The target is the ribosomal protein S18 acetylase RimI, from Eubacteriales.

Target sequence: MKIKEQQYTLPTGEIVTIKSAGPEDAEKVKLLRETTARETHFMAREPEDGQMNIDRLTEGLKMFEESDKSFMVNAYFGDELVGDLGVALLRPHIKYLHRAYLGMSILQKYTGMGLGSAMMKIALEQARANGFEQVELGVFSDNERAQALYKKFGFKEYGKQPRAFKLQDGTYRDEIIMVNIFE

Starting minibinder sequence: MDEFVEVRFFDPDFFLSVFILRENGRYYLYPSNSRSPLHRFPPDISIDEARRLARYYYDNGLLSKLKR

This is the structural model for those sequences.
């Protein structure tokens, strides 16, 4: 589904449009995700994994747009996609319909500006409205900023996958598994 | 739904998987994030053929081009 289009004003006075990306935005989503993969090790993708497949990005965006419960929360500055957040129904089975998974990324130059908090607020409000009762995510154990954001929005650690990520320097990072169970 | 048959094509870029479910004697291809099917397989297809086709569609970026 597509969320209601909204605006967020950055501390600089610049206006960001928050809406759902669709299949037509596949190139912009590709650019954002390839850029964030170069900016940090906190993304699943490494630059060495190669270029993202545009047809698969188009497929994924179409699946979110056509879903009755799943949605994208995307931030645009002009024509540039600067923030990306997905809320996906975990599984289509009846026992799972109350559960969602969340992933997000923001271009580094737009971090620390409250944009992540604005996107997260919109995402959790829409998830409640769609009938989700909880949202879960995974985060790198050394990504303290993201963990702080998630804790601020009511996410709590309930698990950890030890050595979930092997970095190219041969070191490991754990994955912290968090859930927000709605009241 | 009579039988859950899992064909796991995990896409970390969207946190999606694809499943084959049997409903009313037919096989259907579902994305993990929706209750709407991507595809309804022919009535006489075997599960092994449905699995092979689902893998082919996934590997070649054809899922979005499928029609019920």
């Amino acid at each position: 589904m597509k969320i209601k289009e909204q605006q967020y004003t950055l501390p600089t006075g610049e206006i960001v449009t928050i809406k759902s990306a669709g299949p037509e935005d596949a190139e912009k989503v590709k650019l954002l995700r390839e850029t964030t993969a170069r900016e940090t090790h906190f993304m699943a993708r490494e630059p060495e994994d190669g270029q993202m497949n545009i047809d698969r990005l188009t497929e994924g965006l179409k699946m979110f747009e056509e879903s009755d419960k799943s949605f994208m929360v995307n931030a645009y500055f002009g024509d540039e996609l600067v923030g990306d957040l997905g809320v996906a129904l975990l599984r289509p089975h009846i026992k799972y319909l109350h559960r969602a998974y969340l992933g997000m990324s923001i271009l580094q130059k737009y971090t620390g500006m409250g944009l992540g908090s604005a996107m997260m607020k919109i995402a959790l409000e829409q998830a409640r409205a769609n009938g989700f009762e909880q949202v879960e995510l995974g985060v790198f154990s050394d990504n303290e900023r993201a963990q702080a954001l998630y804790k601020k929005f009511g996410f709590k650690e309930y698990g950890k996958q030890p050595r979930a990520f092997k970095l190219q320097d041969g070191t490991y990072r754990d994955e912290i598994i968090m859930v927000n169970i709605f009241e | 739904m009579d039988e859950f048959v899992e064909v796991r094509f995990f896409d970390p870029d969207f946190f999606l998987s694809v499943f084959i479910l049997r409903e009313n004697g037919r096989y259907y291809l579902y994305p993990s994030n929706s209750r709407s099917p991507l595809h309804r397989f022919p009535p006489d297809i075997s599960i092994d053929e449905a699995r092979r086709l689902a893998r082919y569609y996934y590997d070649n970026g054809l899922l979005s081009k499928l029609k019920r």

All structures and binding effects here are computed, not measured.

## Step 1: F14L and L63H

Problem: What is the predicted net effect on binding when the starting design, our first parent, takes F14L and L63H?

Solution: A net loss. The parent's loop residue F14 nestles against target R33, L57, G60, L61 and F64, while binder L63 touches target E59 and M63. The variant cannot be placed reliably. A smaller leucine may underfill the first site, or a polar histidine may suit the second poorly.

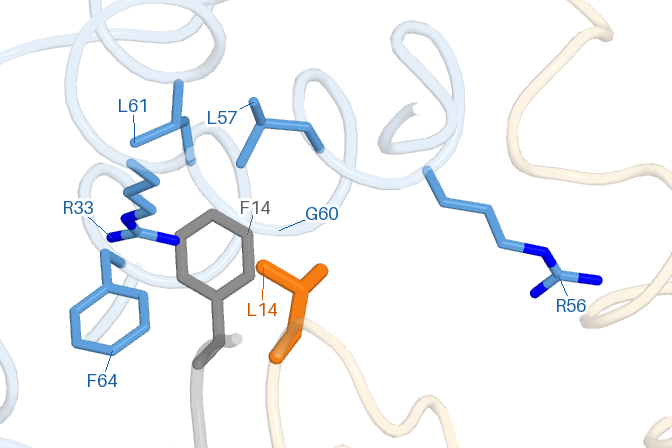
F14L near target L57, L61 and F64, with the old side chain gray, the new one orange and target residues blue. Dashes in these pictures mark polar contacts in a single prediction; the text goes by what most predictions agree on, which may be fewer bonds.

## Step 2: R35M and G61F

Problem: What do R35M and G61F do to the modelled interaction?

Solution: They loosen it. Both sit in binder loops: R35 leans on target L97, and G61 grazes target D55, R56 and E59. No dependable pose emerges, so the cause is uncertain, though a phenyl ring may crowd the space around the glycine.

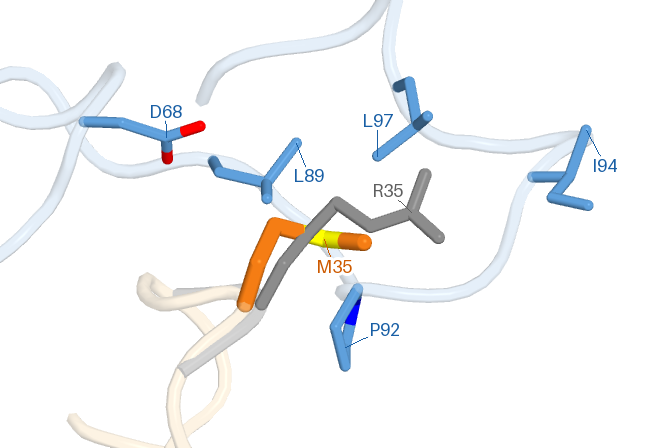
R35M, laid onto the parent's pose, near target D68 and L97.

## Step 3: S64P

Problem: Is S64P expected to make the binder stick better?

Solution: No, predicted binding worsens. Binder S64 makes backbone hydrogen bonds to target E59 and K62. Proline restricts the backbone and may distort this loop, although the variant's placement is too uncertain to confirm that.

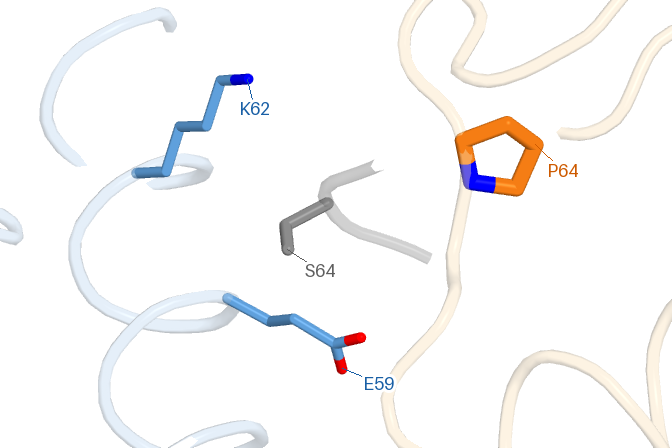
S64P, laid onto the parent's pose, beside target E59 and K62.

## Step 4: F4E and N33H

Problem: Would F4E with N33H be a predicted gain or loss?

Solution: Neither. In the binder's loops, E4 gives up the phenylalanine's contact with target H93. H33 loses the asparagine's backbone hydrogen bonds to target S67 and S70, but rests against target F64 and S70. Binder F10 also reaches target Y101, and F14 shifts its contacts. These changes may cancel out, and the parent stays.

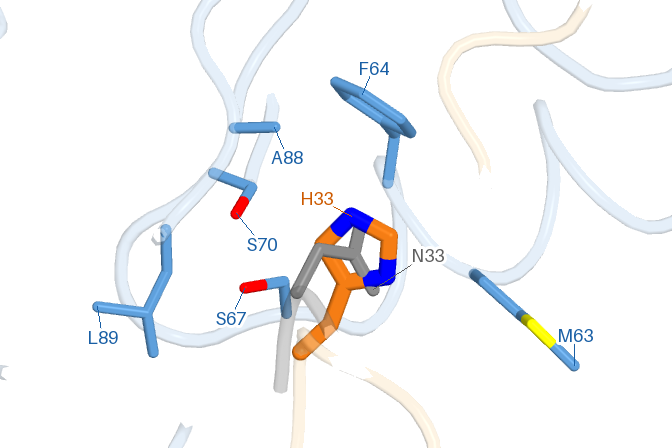
N33H near target F64, S67 and S70.

## Step 5: Y58E

Problem: True or false: Y58E is predicted to outperform the parent.

Solution: False, the two roughly tie. On the binder's helix, Y58 lies against target R56 and hydrogen-bonds to it. Glutamate forms a salt bridge instead, apparently an even trade, so we keep tyrosine.

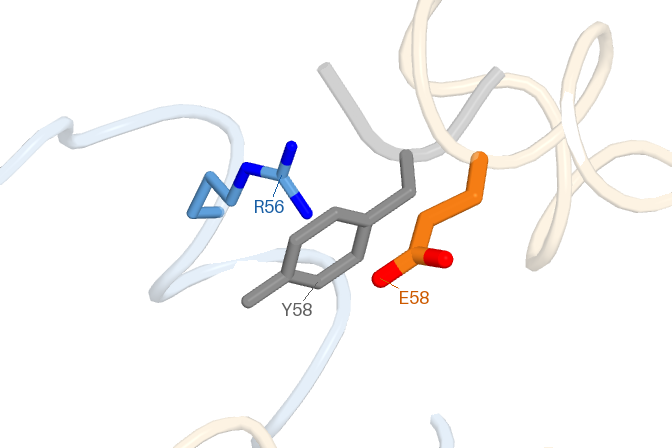
Y58E beside target R56.

## Step 6: S32Y and L62Y

Problem: What is the computed net effect of S32Y and L62Y?

Solution: A net loss in binding. Binder S32 only skims target L89 through P92, and binder L62 makes a backbone hydrogen bond to target E59. Either loop site may lack room for tyrosine, but without a trustworthy pose that remains a guess.

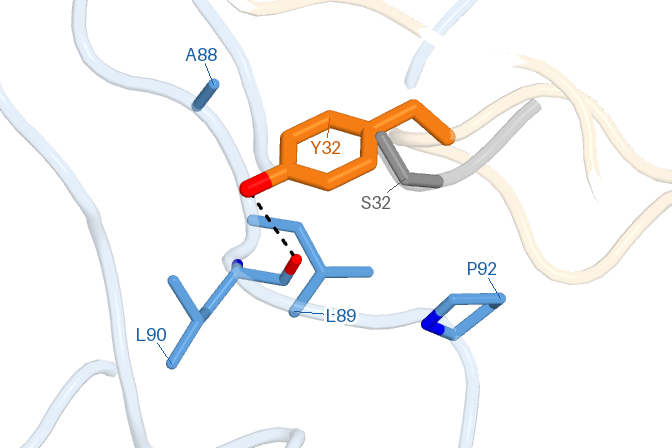
S32Y near target L89, L90 and P92.

## Step 7: D11Y and F15H

Problem: What do D11Y and F15H do to the predicted interaction?

Solution: They tighten it greatly, making this the new parent. Binder D11 hardly reached target R56. Y11 stretches from its loop across the target helix, covering R56, E59 and M63 and hydrogen-bonding to E59. Binder H15 keeps the phenylalanine's contact with target Y101, and binder V18 now meets target M63.

Some contacts go, including the salt bridge from binder E6 to target R91. Tyrosine's broad ring and polar tip offer a plausible explanation for the gain, but the two mutations share the credit.

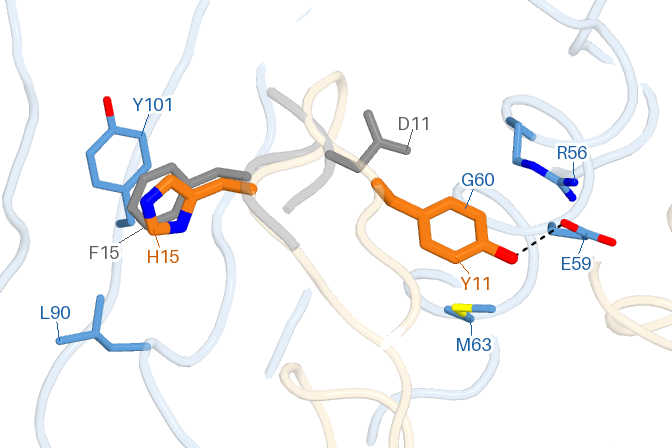
D11Y and F15H with target R56, E59, M63 and Y101.

## Step 8: P31Q and L38Y

Problem: Should P31Q and L38Y make the binder stick better?

Solution: No, predicted binding is much worse. From neighboring binder strands, P31 and L38 both press on target M63. Larger, more polar replacements may spoil that greasy cradle, though the variant has no reliable pose to inspect.

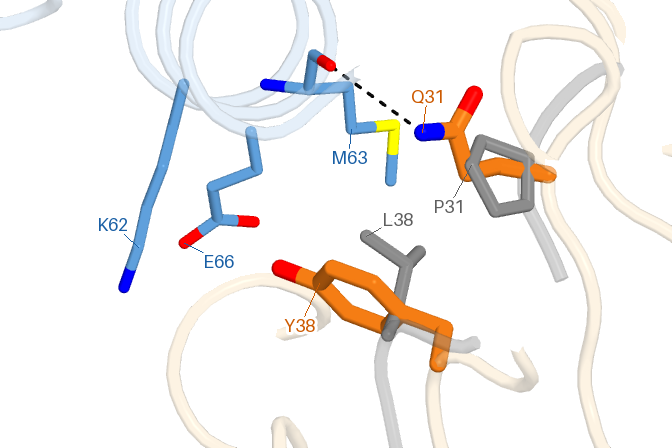
P31Q and L38Y near target K62, M63 and E66.

## Step 9: M1K and N33Q

Problem: Would M1K with N33Q be a gain or a loss in the model?

Solution: A large loss. Binder position 1 has no stable target contact either way. Q33 keeps the loop's backbone hydrogen bonds to target S67 and S70 and also touches target M63. Elsewhere, binder Y11 leaves target M63, and binder Y58 loses its hydrogen bond to target R56. These modest shifts don't fully explain the drop.

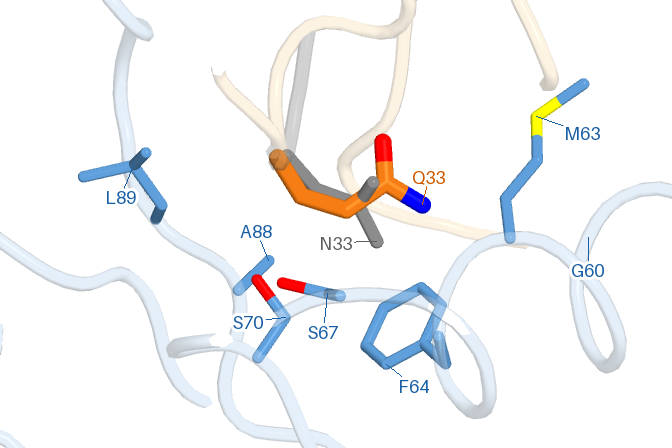
N33Q near target M63, S67 and S70.

## Step 10: N33Q

Problem: True or false: N33Q alone is expected to outperform the parent.

Solution: False, it falls far behind, so M1K is not needed for a large predicted loss. Glutamine is only one carbon longer than asparagine, suggesting that the fit beside target S67 and S70 is sensitive to shape. The pose is too doubtful to show how.

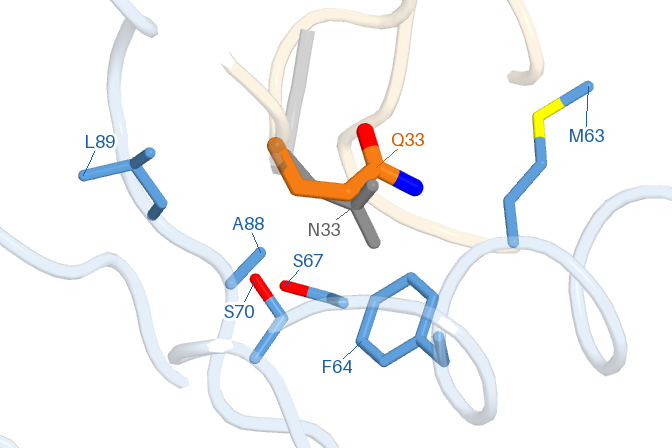
N33Q with target F64, S67 and S70.

## Step 11: S64T

Problem: What is the predicted net effect of S64T?

Solution: A net gain, and T64 joins the parent. Binder S64 touched target E59 and made a backbone hydrogen bond to target K62. Threonine, with its extra methyl group, rests against target E59, K62 and M63. That hydrogen bond disappears, as do those from binder L62 and L63 to target E59, so broader packing seems to outweigh them.

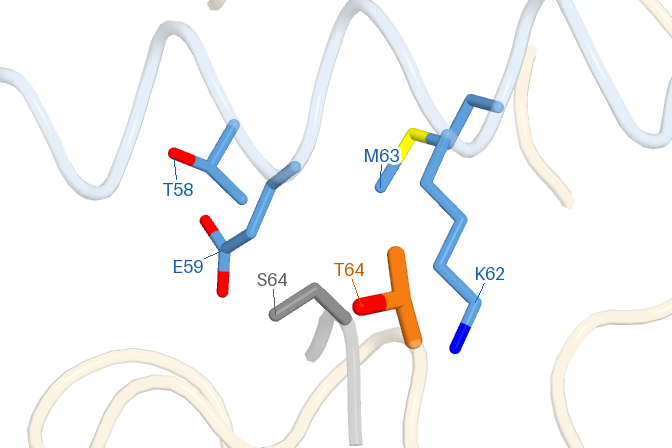
S64T beside target E59, K62 and M63.

## Step 12: F14D and R35W

Problem: What do F14D and R35W do to the computed interaction?

Solution: They loosen it sharply, leaving no credible pose. Binder F14 covered target L57, G60, L61 and F64, a nonpolar patch likely to disfavor charged aspartate. Binder R35 touched target L97 and made a backbone hydrogen bond to target D68, an arrangement that tryptophan may also disturb.

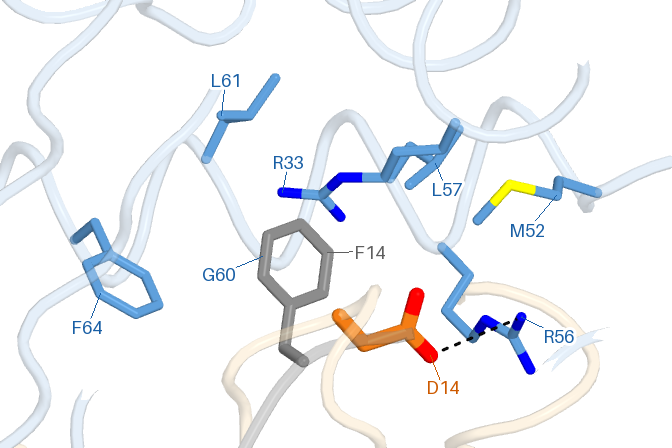
F14D near target L57, G60, L61 and F64.

## Step 13: Y11R

Problem: Does Y11R make the binder stick better in the model?

Solution: No, predicted binding is far worse. Binder Y11 spans target R56, E59 and M63. Arginine could in principle pair with E59, but it lacks the aromatic ring and brings positive charge near R56. With the pose uncertain, either could be responsible.

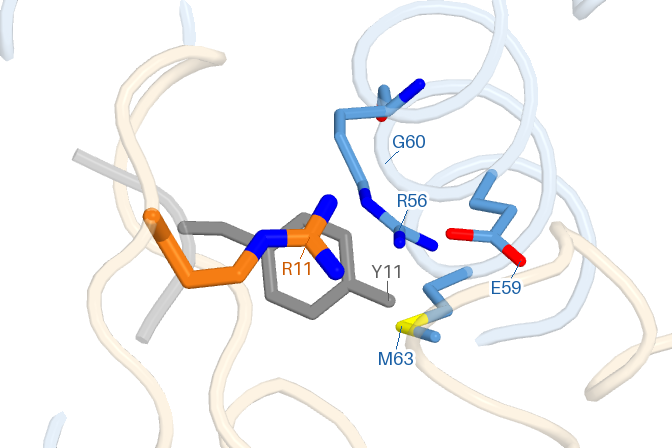
Y11R, laid onto the parent's pose, near target R56, E59 and M63.

## Step 14: F14I and L63Q

Problem: Would F14I with L63Q be a predicted gain or loss?

Solution: A large loss, with no convincing placement. Binder L63 only brushes target E59 and M63 in this parent, so suspicion falls on position 14. Isoleucine is nonpolar but may not cover target L57, L61 and F64 as a flat ring does. Still, no variant changes F14 alone.

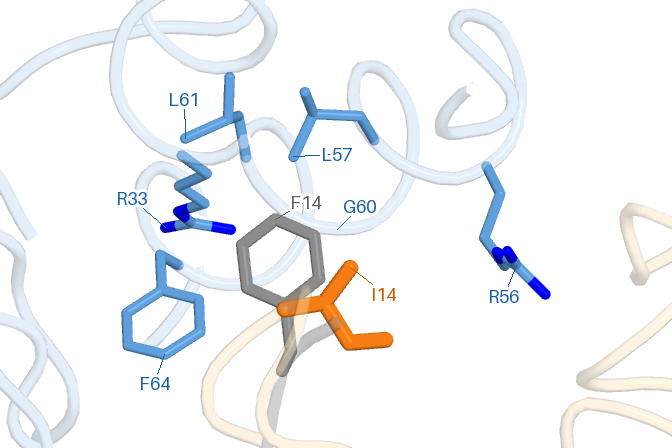
F14I near target L57, L61 and F64.

## Step 15: R35T and S36R

Problem: True or false: R35T with S36R is predicted to outperform the parent.

Solution: True, and both are carried forward. Binder T35 gives up the arginine's contact with target L97, but keeps the backbone hydrogen bond to target D68 and adds another hydrogen bond and close packing there. Binder S36 had no lasting contact, whereas R36 also lies against D68. A hydroxyl and a positive charge plausibly suit this acidic residue, though their contributions cannot be separated.

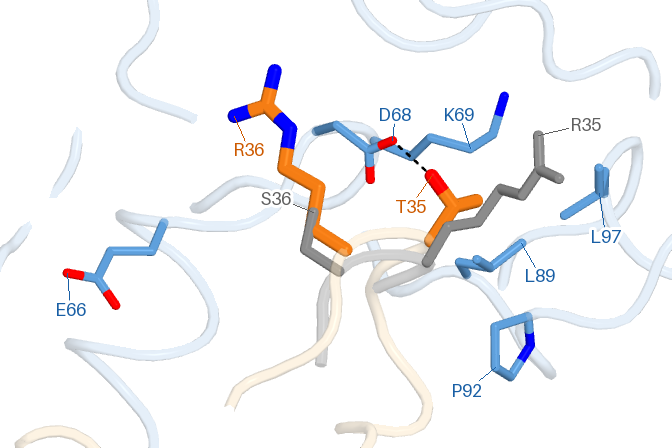
R35T and S36R near target D68 and L97.

## Step 16: N33W

Problem: What is the expected net effect of N33W on binding?

Solution: A large net loss. Binder N33 sits against target S70, with backbone hydrogen bonds to target S67 and S70. Tryptophan may be too bulky here, though no firm pose shows a clash.

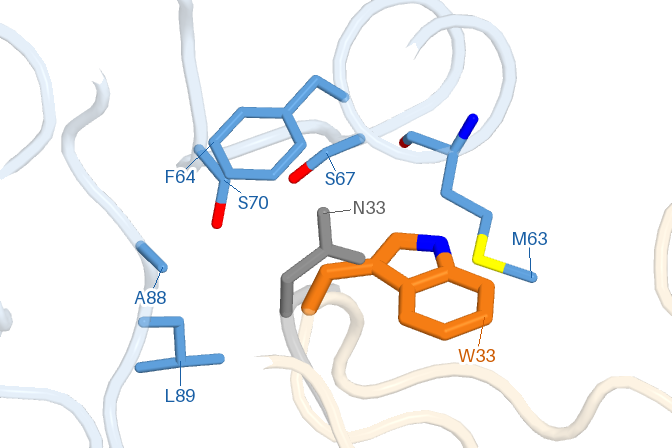
N33W near target F64, S67 and S70.

## What the predictions favor

The best design comes from step 15 and carries D11Y, F15H, R35T, S36R and S64T. Its interface is confidently modelled, and it is predicted to bind far better than the start.

Final sequence: MDEFVEVRFFYPDFHLSVFILRENGRYYLYPSNSTRPLHRFPPDISIDEARRLARYYYDNGLLTKLKR

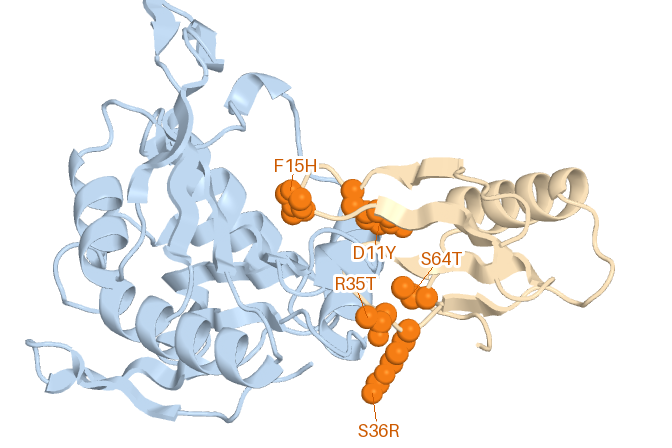
The final complex, with the target pale blue, the binder pale orange and mutated side chains as orange spheres.

The predictions favor covering the target helix from R56 to F64. That means tyrosine at binder position 11, phenylalanine at 14, threonine at 64, and compact nonpolar residues such as binder P31 and L38 around target M63. Binder position 58 accepts tyrosine or glutamate opposite target R56, and histidine serves at 15 against target Y101.

At the target's S67 to S70 loop, they favor polar partners: asparagine at binder position 33, although histidine was tolerated in an earlier pair, and threonine at 35 with arginine at 36 around target D68.

They argue against arginine at binder position 11, glutamine or tryptophan at 33, and proline at 64. Replacing binder F14, or the P31 and L38 pair, also looks risky, though that evidence comes only from double mutations.